Tuning a helical minibinder against an MmeI-like protein

An arginine on a loop marks one side of this site, which also offers several acidic side chains and a hydrophobic patch of isoleucine and valine. The target is an MmeI-like N-terminal domain-containing protein from Corynebacterium, and the binder is a 66-residue minibinder. Every structure and every effect described here comes from computation, not measurement.

Target sequence: MAAATRNSKVKSAVEQRLERADAARSFVATWSGRGYEKGDTASFWIQLLSQVVGLEDVVTAVHFEERVSTGGFIDAHIPSAKTLIEQKALGVNLGKPEMRQGRLVTPFEQAKAYADEMKNSNRPDYISVSNFSHFRIHDLDQERPAENYVEFSLEELPEQFHLLDFIVTGQKARRVKEQQAFYACGRTRWHAVQEFGCSIHRSGERT

Starting binder: GPSREQLLTVAKSLMRQILELSAAVQAAERSTSGDAPEKRRRARAARRENLPGLLRQLREVREMLE

Computed backbone of the complex, before any changes:
Amino acid sequence: MAAATRNSKVKSAVEQRLERADAARSFVATWSGRGYEKGDTASFWIQLLSQVVGLEDVVTAVHFEERVSTGGFIDAHIPSAKTLIEQKALGVNLGKPEMRQGRLVTPFEQAKAYADEMKNSNRPDYISVSNFSHFRIHDLDQERPAENYVEFSLEELPEQFHLLDFIVTGQKARRVKEQQAFYACGRTRWHAVQEFGCSIHRSGERT
Amino acid sequence: GPSREQLLTVAKSLMRQILELSAAVQAAERSTSGDAPEKRRRARAARRENLPGLLRQLREVREMLE
């Protein structure tokens, strides 16, 4: 009885939200006014994803400095969330084009070029842009995704961390869609064979 | 070739080392001791010298896992 009592505290949704807000405040205290130096990207996103977002298995879930076939590097890629991350240094205006490899591009445009190199089956759903003090979340399924983004500041994170939930919720939503497509495909194979339904699965059912 | 479990162990160690470099810089930046400027210089130099290799190795381990 005593051991069971000690082990059985279930956190309510409100308690979980308050704990995430506290984690976000600690993250803000760590990172406010920082991000000027080379290499801050990995530490920033590892801590954010693990401490505030709650992404499991960050070691395998996040790919830093991922090569693209054209010779560039994606700052961070979360394949399970179909998300590319383009990271700029503190003080960079996320909306202004900057010269890169002979062309003026915004951070979103830079990441979109990487996304366009991917096969359709691997195409990202989201591009997140950050300069450590601000985040822009571009949903590529929106009309004019370059212009239709959600933006919030690092200082707002204790109240806005849910805006990053697409990193884990998208993963879950994709799994549900894939399962639903698998089940639908399976039913079609067995019942319709229709287009298929005209035949082939019925004739193969004996063996 | 190394097993998936061995590669994951290496990746976890690399990430921990990346976080340790960041923490050392942050601790030195919070220091108010008389040697704080020297602590900051040492911590930043260690990160500058070691972080690129850690990130490269992490990328290589990830590529081996794929």
């Amino acid at each position: 009885m005593a051991a069971a009592t000690r082990n059985s505290k279930v956190k309510s949704a409100v308690e979980q939200r308050l704990e995430r807000a506290d984690a976000a405040r600690s993250f803000v205290a760590t990172w406010s006014g920082r991000g000027y130096e080379k290499g801050d990207t990995a530490s920033f996103w590892i801590q954010l994803l693990s401490q505030v977002v709650g992404l499991e298995d960050v070691v395998t879930a996040v790919h830093f400095e991922e090569r693209v076939s054209t010779g560039g590097f994606i700052d961070a890629h979360i394949p399970s969330a179909k998300t590319l991350i383009e990271q700029k240094a503190l003080g960079v205006n996320l909306g202004k084009p900057e010269m890169r490899q002979g062309r003026l591009v915004t951070p979103f445009e830079q990441a979109k070029a990487y996304a366009d190199e991917m096969k359709n089956s691997n195409r990202p759903d989201y591009i997140s842009v950050s300069n450590f003090s601000h985040f822009r979340i571009h949903d590529l399924d929106q009309e004019r995704p370059a212009e239709n983004y959600v933006e919030f500041s690092l200082e707002e994170l204790p109240e806005q961390f849910h805006l990053l939930d697409f990193i884990v919720t998208g993963q879950k939503a994709r799994r549900v869609k894939e399962q639903q497509a698998f089940y639908a495909c399976g039913r079609t194979r067995w019942h319709a064979v229709q287009e298929f339904g005209c035949s082939i699965h019925r004739s193969g059912e004996r063996t | 070739g190394p097993s998936r479990e061995q590669l994951l162990t290496v990746a976890k160690s690399l990430m921990r080392q990346i976080l340790e470099l960041s923490a050392a810089v942050q601790a030195a930046e919070r220091s108010t001791s008389g040697d704080a400027p020297e602590k900051r210089r040492r911590a930043r130099a260690a990160r500058r010298e070691n972080l690129p290799g850690l990130l490269r190795q992490l990328r290589e381990v990830r590529e081996m896992l794929e």

On the binder's first helix, Met15 and Leu19 cover the patch around target Ile46, and Glu29 pairs with that loop arginine, Arg34. The second helix brings Arg47 to target Glu37 and Asp40, and Arg59 to target Glu65. All changes are to the binder, and each mutant is built on the best design so far and compared with it.

M15Y with L51K is predicted to weaken binding greatly. Met15 originally lies against target Ile46, Val58 and Val59, and Leu51 against target Gly39, but the mutant cannot be placed reliably. Burying a hydroxyl or a charge at these contacts may be costly, though neither change can be singled out.

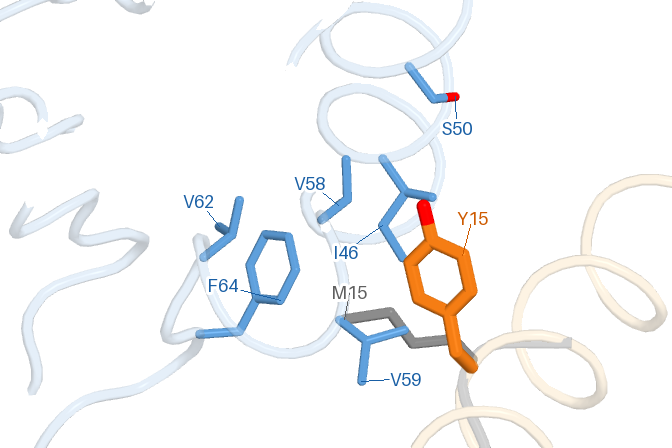
M15Y overlaid on the earlier pose near target Ile46, Val58 and Val59, with the old side chain gray, the new one orange and target residues blue. These views use one predicted model apiece and draw its polar contacts as dashes; a bond that most other predictions lack is treated as absent in the text.

L19Y with L51D also scores far below the start. Leu19 normally fits against target Ser43, Ile46 and Gln47, and again no trustworthy complex emerges. Tyrosine may be too large there, or the aspartate may be repelled by the acidic residues around target Gly39.

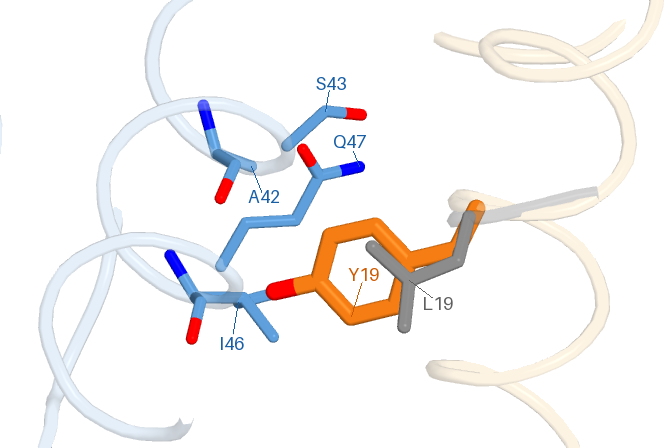
L19Y overlaid on the earlier pose, beside target Ser43, Ile46 and Gln47.

K12R with M15F leaves predicted binding about the same, so the start is retained. Arg12 rests on target Val59 as the lysine does, Phe15 keeps the methionine's hydrophobic partners, and binder Ser22 gains a hydrogen bond to target Ser43. The patch seems to have room for a nonpolar ring at position 15.

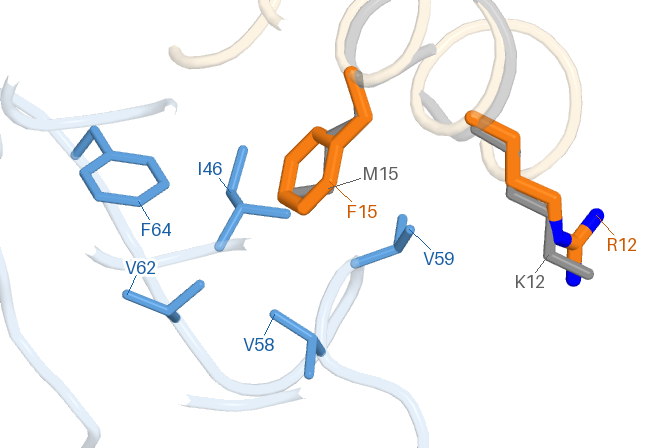
M15F and K12R with target Ile46, Val58 and Val59.

With A11F and R62H, predicted binding is much weaker. In the start, Ala11 only grazes target Val59, while Arg62 lies along target His63 and Glu66. The mutant has no dependable pose, so crowding by the new phenyl ring is only a guess.

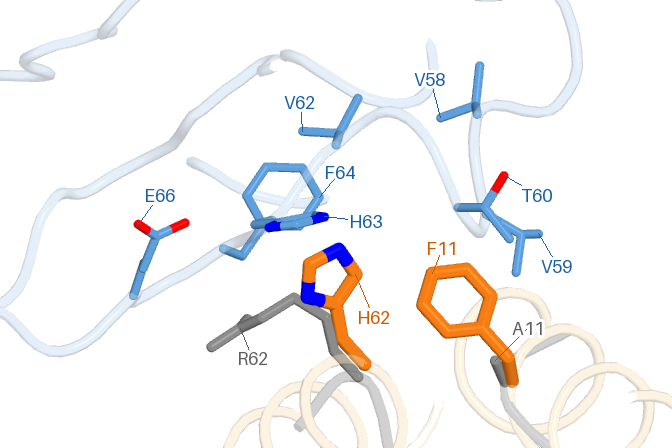
R62H and A11F overlaid on the earlier pose, near target Val59, His63 and Glu66.

The I18V and R30E mutant is predicted to bind far more weakly. That is surprising, because Glu30 turns a close approach of like charges into a salt bridge with target Arg34. Val18 keeps a faint contact with target Ala42 and loses one with Ser43. These contacts do not explain so large a drop.

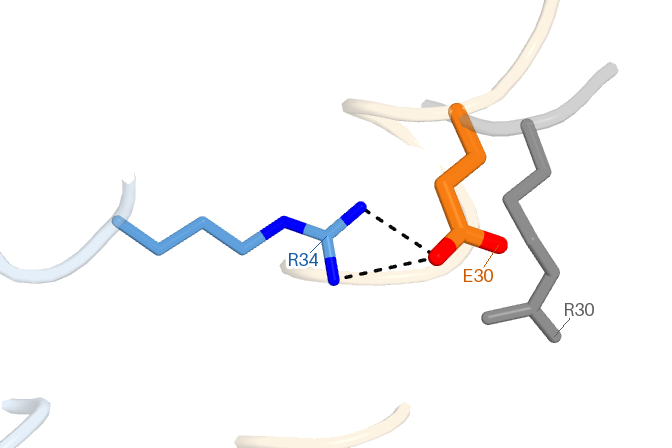
R30E beside target Arg34.

R59I with E63S scores below the start. Ile59 still touches target Glu65 but gives up the salt bridge to it and the contact with target Phe73, while Ser63 loses the glutamate's bridge to target Arg67. These losses probably outweigh both the relief of repulsion at position 59 and a new hydrogen bond from binder Arg62 to target His63.

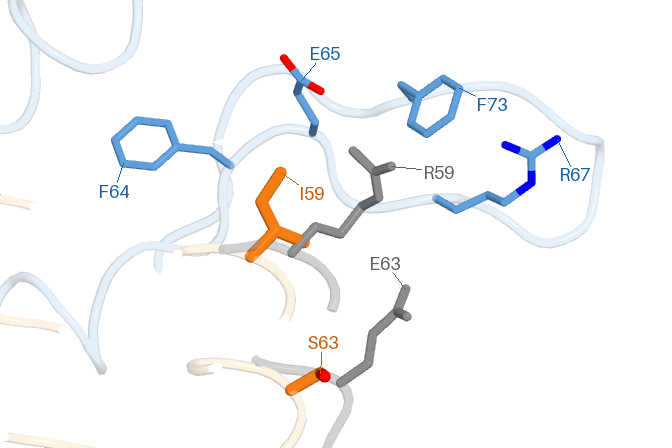
R59I and E63S with target Glu65, Arg67 and Phe73.

M64R is predicted to strengthen binding greatly, and it is carried forward. Neither methionine nor arginine makes a lasting contact with the target from this position near the end of the second helix, so the contacts offer no explanation. An effect on the binder's own fold or overall charge is possible.

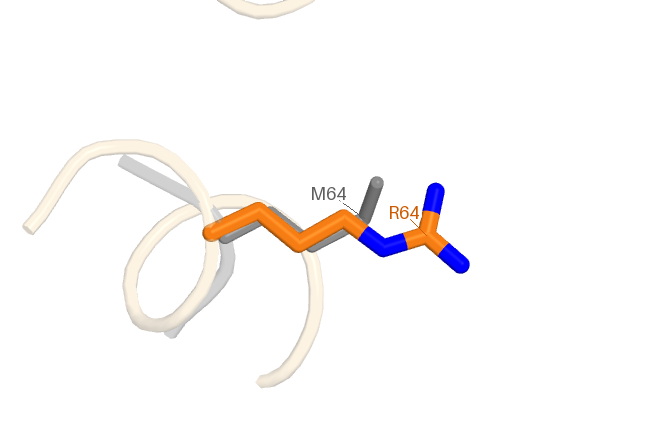
M64R, with no target residue close enough to be drawn.

R30W with R59N is predicted to bind worse than the M64R design. Trp30 leans on target Arg34, and Asn59 hydrogen bonds to the backbone of target Phe64, so neither position now faces a like charge. However, position 59 leaves target Phe73, and binder Leu19 loses target Gln47. New contacts from binder Arg44 and Arg47 to target Glu37 and Gly39 apparently do not compensate.

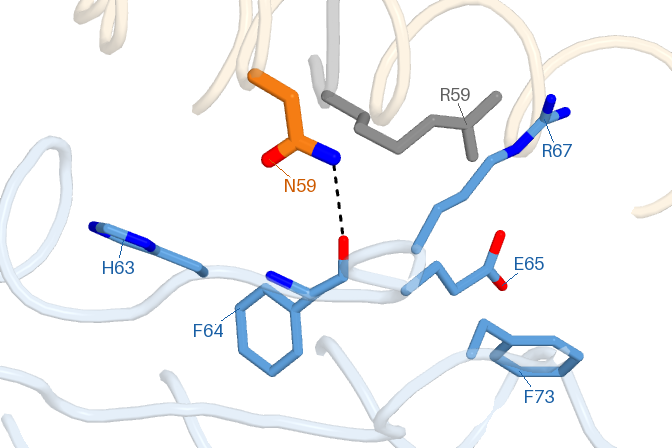
R59N among target Phe64, Glu65, Arg67 and Phe73.

S22L scores far below the best design so far. The serine's hydrogen bond to target Ser43 disappears, the leucine settles on target Ile46, and the binder shifts. Its Met15 and Leu19 both come off Ile46, picking up target Thr60 and Val59 respectively. The larger side chain seems to compete for a surface that is already well covered.

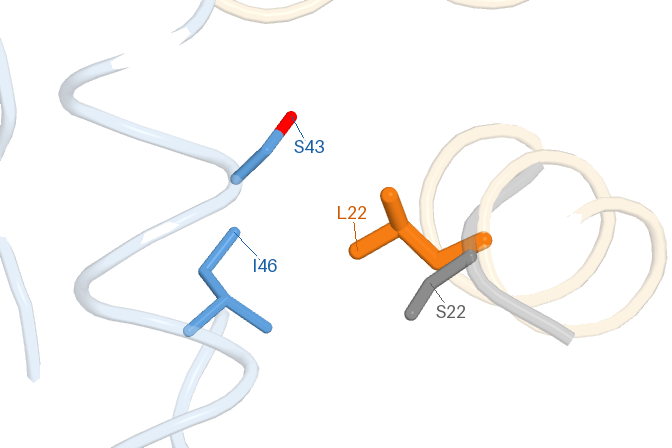
S22L near target Ser43 and Ile46, with the old binder overlaid on the new pose.

Q26E with R47Q is predicted to bind more tightly, and both changes are kept. Where Gln26 only brushes the target, Glu26 sits against its Thr30 and Arg34, plausibly helped by the arginine's positive charge. Gln47 trades salt bridges to target Glu37 and Asp40 for a hydrogen bond to Asp40, and binder Arg44 takes over the bridge to that aspartate. Either change could be responsible for the gain.

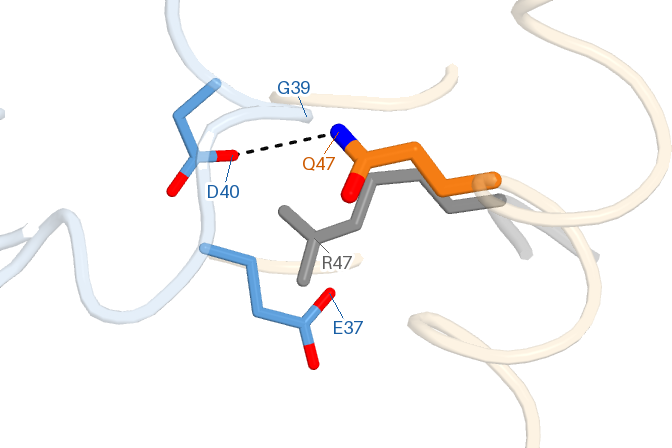
R47Q with target Glu37, Gly39 and Asp40.

A11Y is predicted to weaken binding. The alanine sits at the edge of target Val59, whereas the tyrosine reaches target Thr60 and the pose moves. Binder Met15, Leu19 and Glu26 lose their packing against target Ile46, Gln47 and Thr30 respectively. A ring here probably displaces the helix, which would also fit the earlier mutant containing A11F.

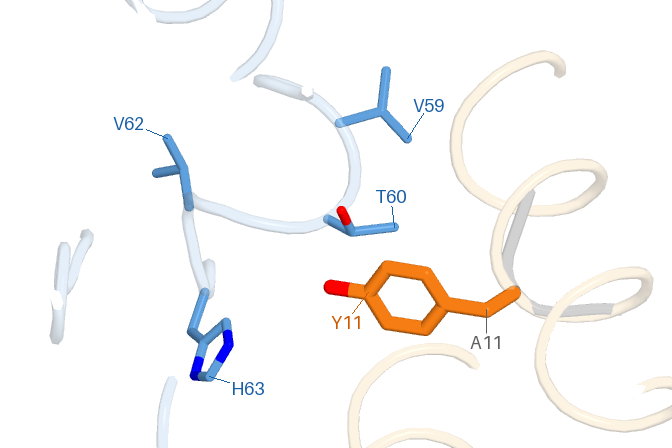
A11Y near target Val59 and Thr60, with the old binder overlaid on the new pose.

Predicted binding is much weaker with K12V. Lysine and valine both make only glancing contact with target Val59, although binder Arg59 now approaches the like charge of target Arg67. That hardly accounts for the size of the loss. Since arginine is tolerated at position 12, length, positive charge or valine's poor fit to a helix may matter.

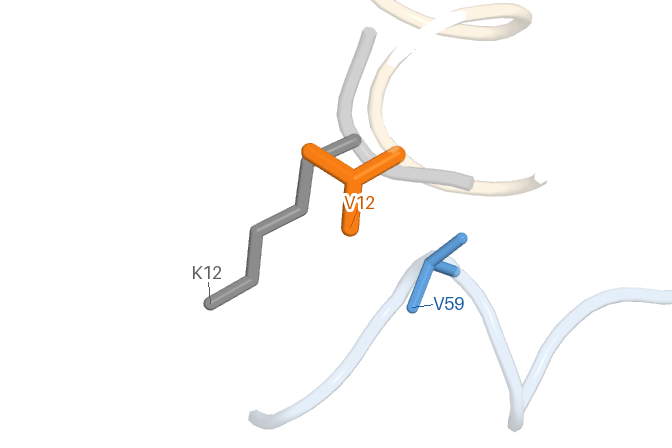
K12V beside target Val59.

E26Y with R62E is predicted to bind far worse. It removes Glu26 from target Thr30 and Arg34, and Arg62 from its hydrogen bond with target His63, and the resulting pose is too uncertain to interpret. Added bulk at 26 or a negative charge near the target's acidic strand could be the cause.

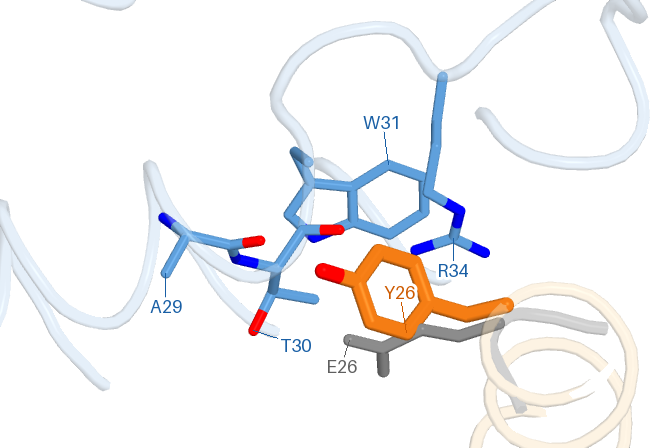
E26Y overlaid on the earlier pose, near target Thr30, Trp31 and Arg34.

L51Q with R62Q scores above the best design so far and replaces it. Gln51 turns a simple contact with target Gly39 into a hydrogen bond to its backbone, and Gln62 leaves target His63 to bond with the backbone of target Val59 and Val62. Binder Arg59 moves onto His63, giving up its bridge to target Glu65. Neutral amides seem well suited to this exposed backbone, though their separate contributions are unknown.

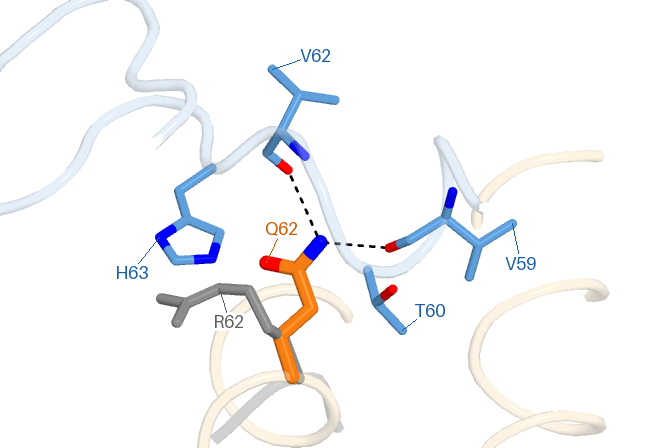
R62Q with target Val59, Val62 and His63.

L19F with E29L is predicted to weaken binding sharply. Phe19 keeps target Gln47 but loses Ser43 and Ile46, and Leu29 touches target Arg34 without the glutamate's salt bridge. Either loss could matter, and together with the L19Y mutant this suggests that rings fit poorly at position 19.

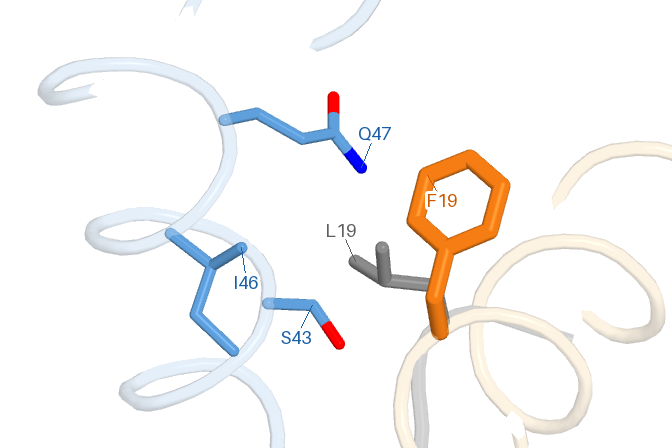
L19F with target Ser43, Ile46 and Gln47.

R48T with E66K scores about level with the best design so far and is not adopted. The salt bridge from Arg48 to target Glu37 goes, as does the hydrogen bond from binder Glu66 to target His63, while binder Arg59 regains its bridge to target Glu65. The lost contacts may be minor, or the gain may offset them.

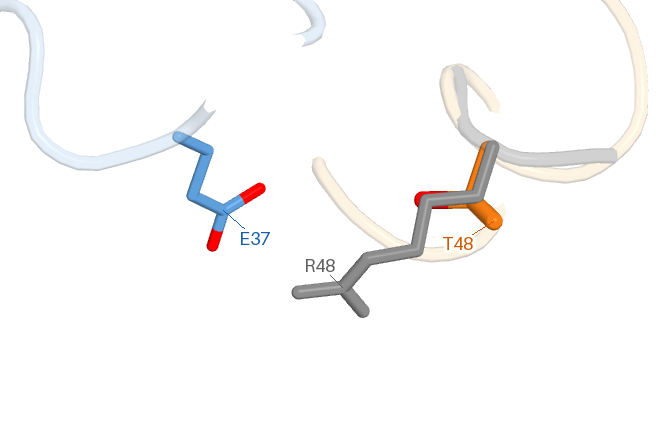
R48T beside target Glu37.

Q47I with R48E makes little difference to predicted binding, and neither is kept. Ile47 rests on target Gly39, which the glutamine by now only skims, and Glu48 makes no lasting contact in place of the arginine's bridge to target Glu37. Once again that bridge looks dispensable.

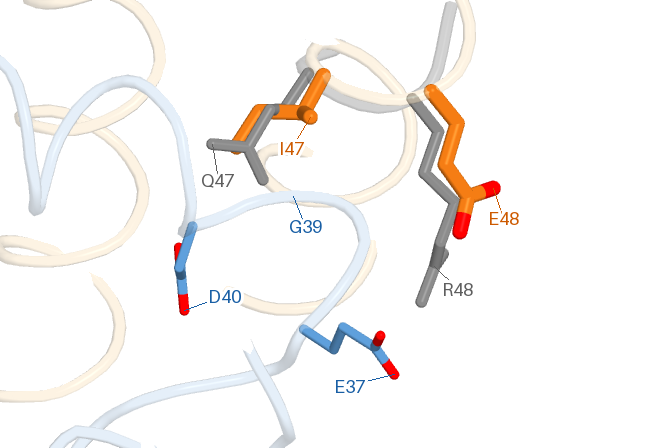
Q47I and R48E near target Glu37, Gly39 and Asp40.

The best design overall carries Q26E, R47Q, L51Q, R62Q and M64R. It is predicted to bind far better than the start, with a confidently modelled interface.

Final binder: GPSREQLLTVAKSLMRQILELSAAVEAAERSTSGDAPEKRRRARAAQRENQPGLLRQLREVQERLE

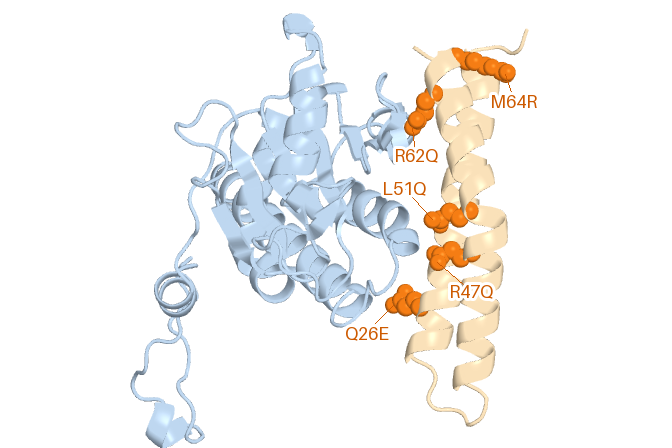
The final complex, with the target pale blue, the binder pale orange and side chains that differ from the start as orange spheres.

On the binder's first helix, the predictions favor methionine or phenylalanine at 15 and leucine at 19, covering the patch around target Ile46. They favor a small residue at 11, a long basic one at 12, and serine at 22 to bond with target Ser43. Glutamates at 26 and 29 meet target Arg34, while binder Arg30 bonds to the backbone of target Ala29 and Thr30.

On the second helix, they favor glutamines at 51 and 62 for the target's backbone, with Arg44 pairing with target Asp40 and Arg59 lying on target His63. Arginine at 64 is strongly favored despite making no steady contact, and positions 47, 48 and 66 appear more forgiving. The changes to avoid, some of them tested only in pairs, are rings at 11 or 19, valine at 12, leucine at 22, and replacing the arginines at 30 or 59 merely because they sit near a like charge. Above all, the predictions disfavor added bulk that wins a new contact while moving the first helix off target Ile46.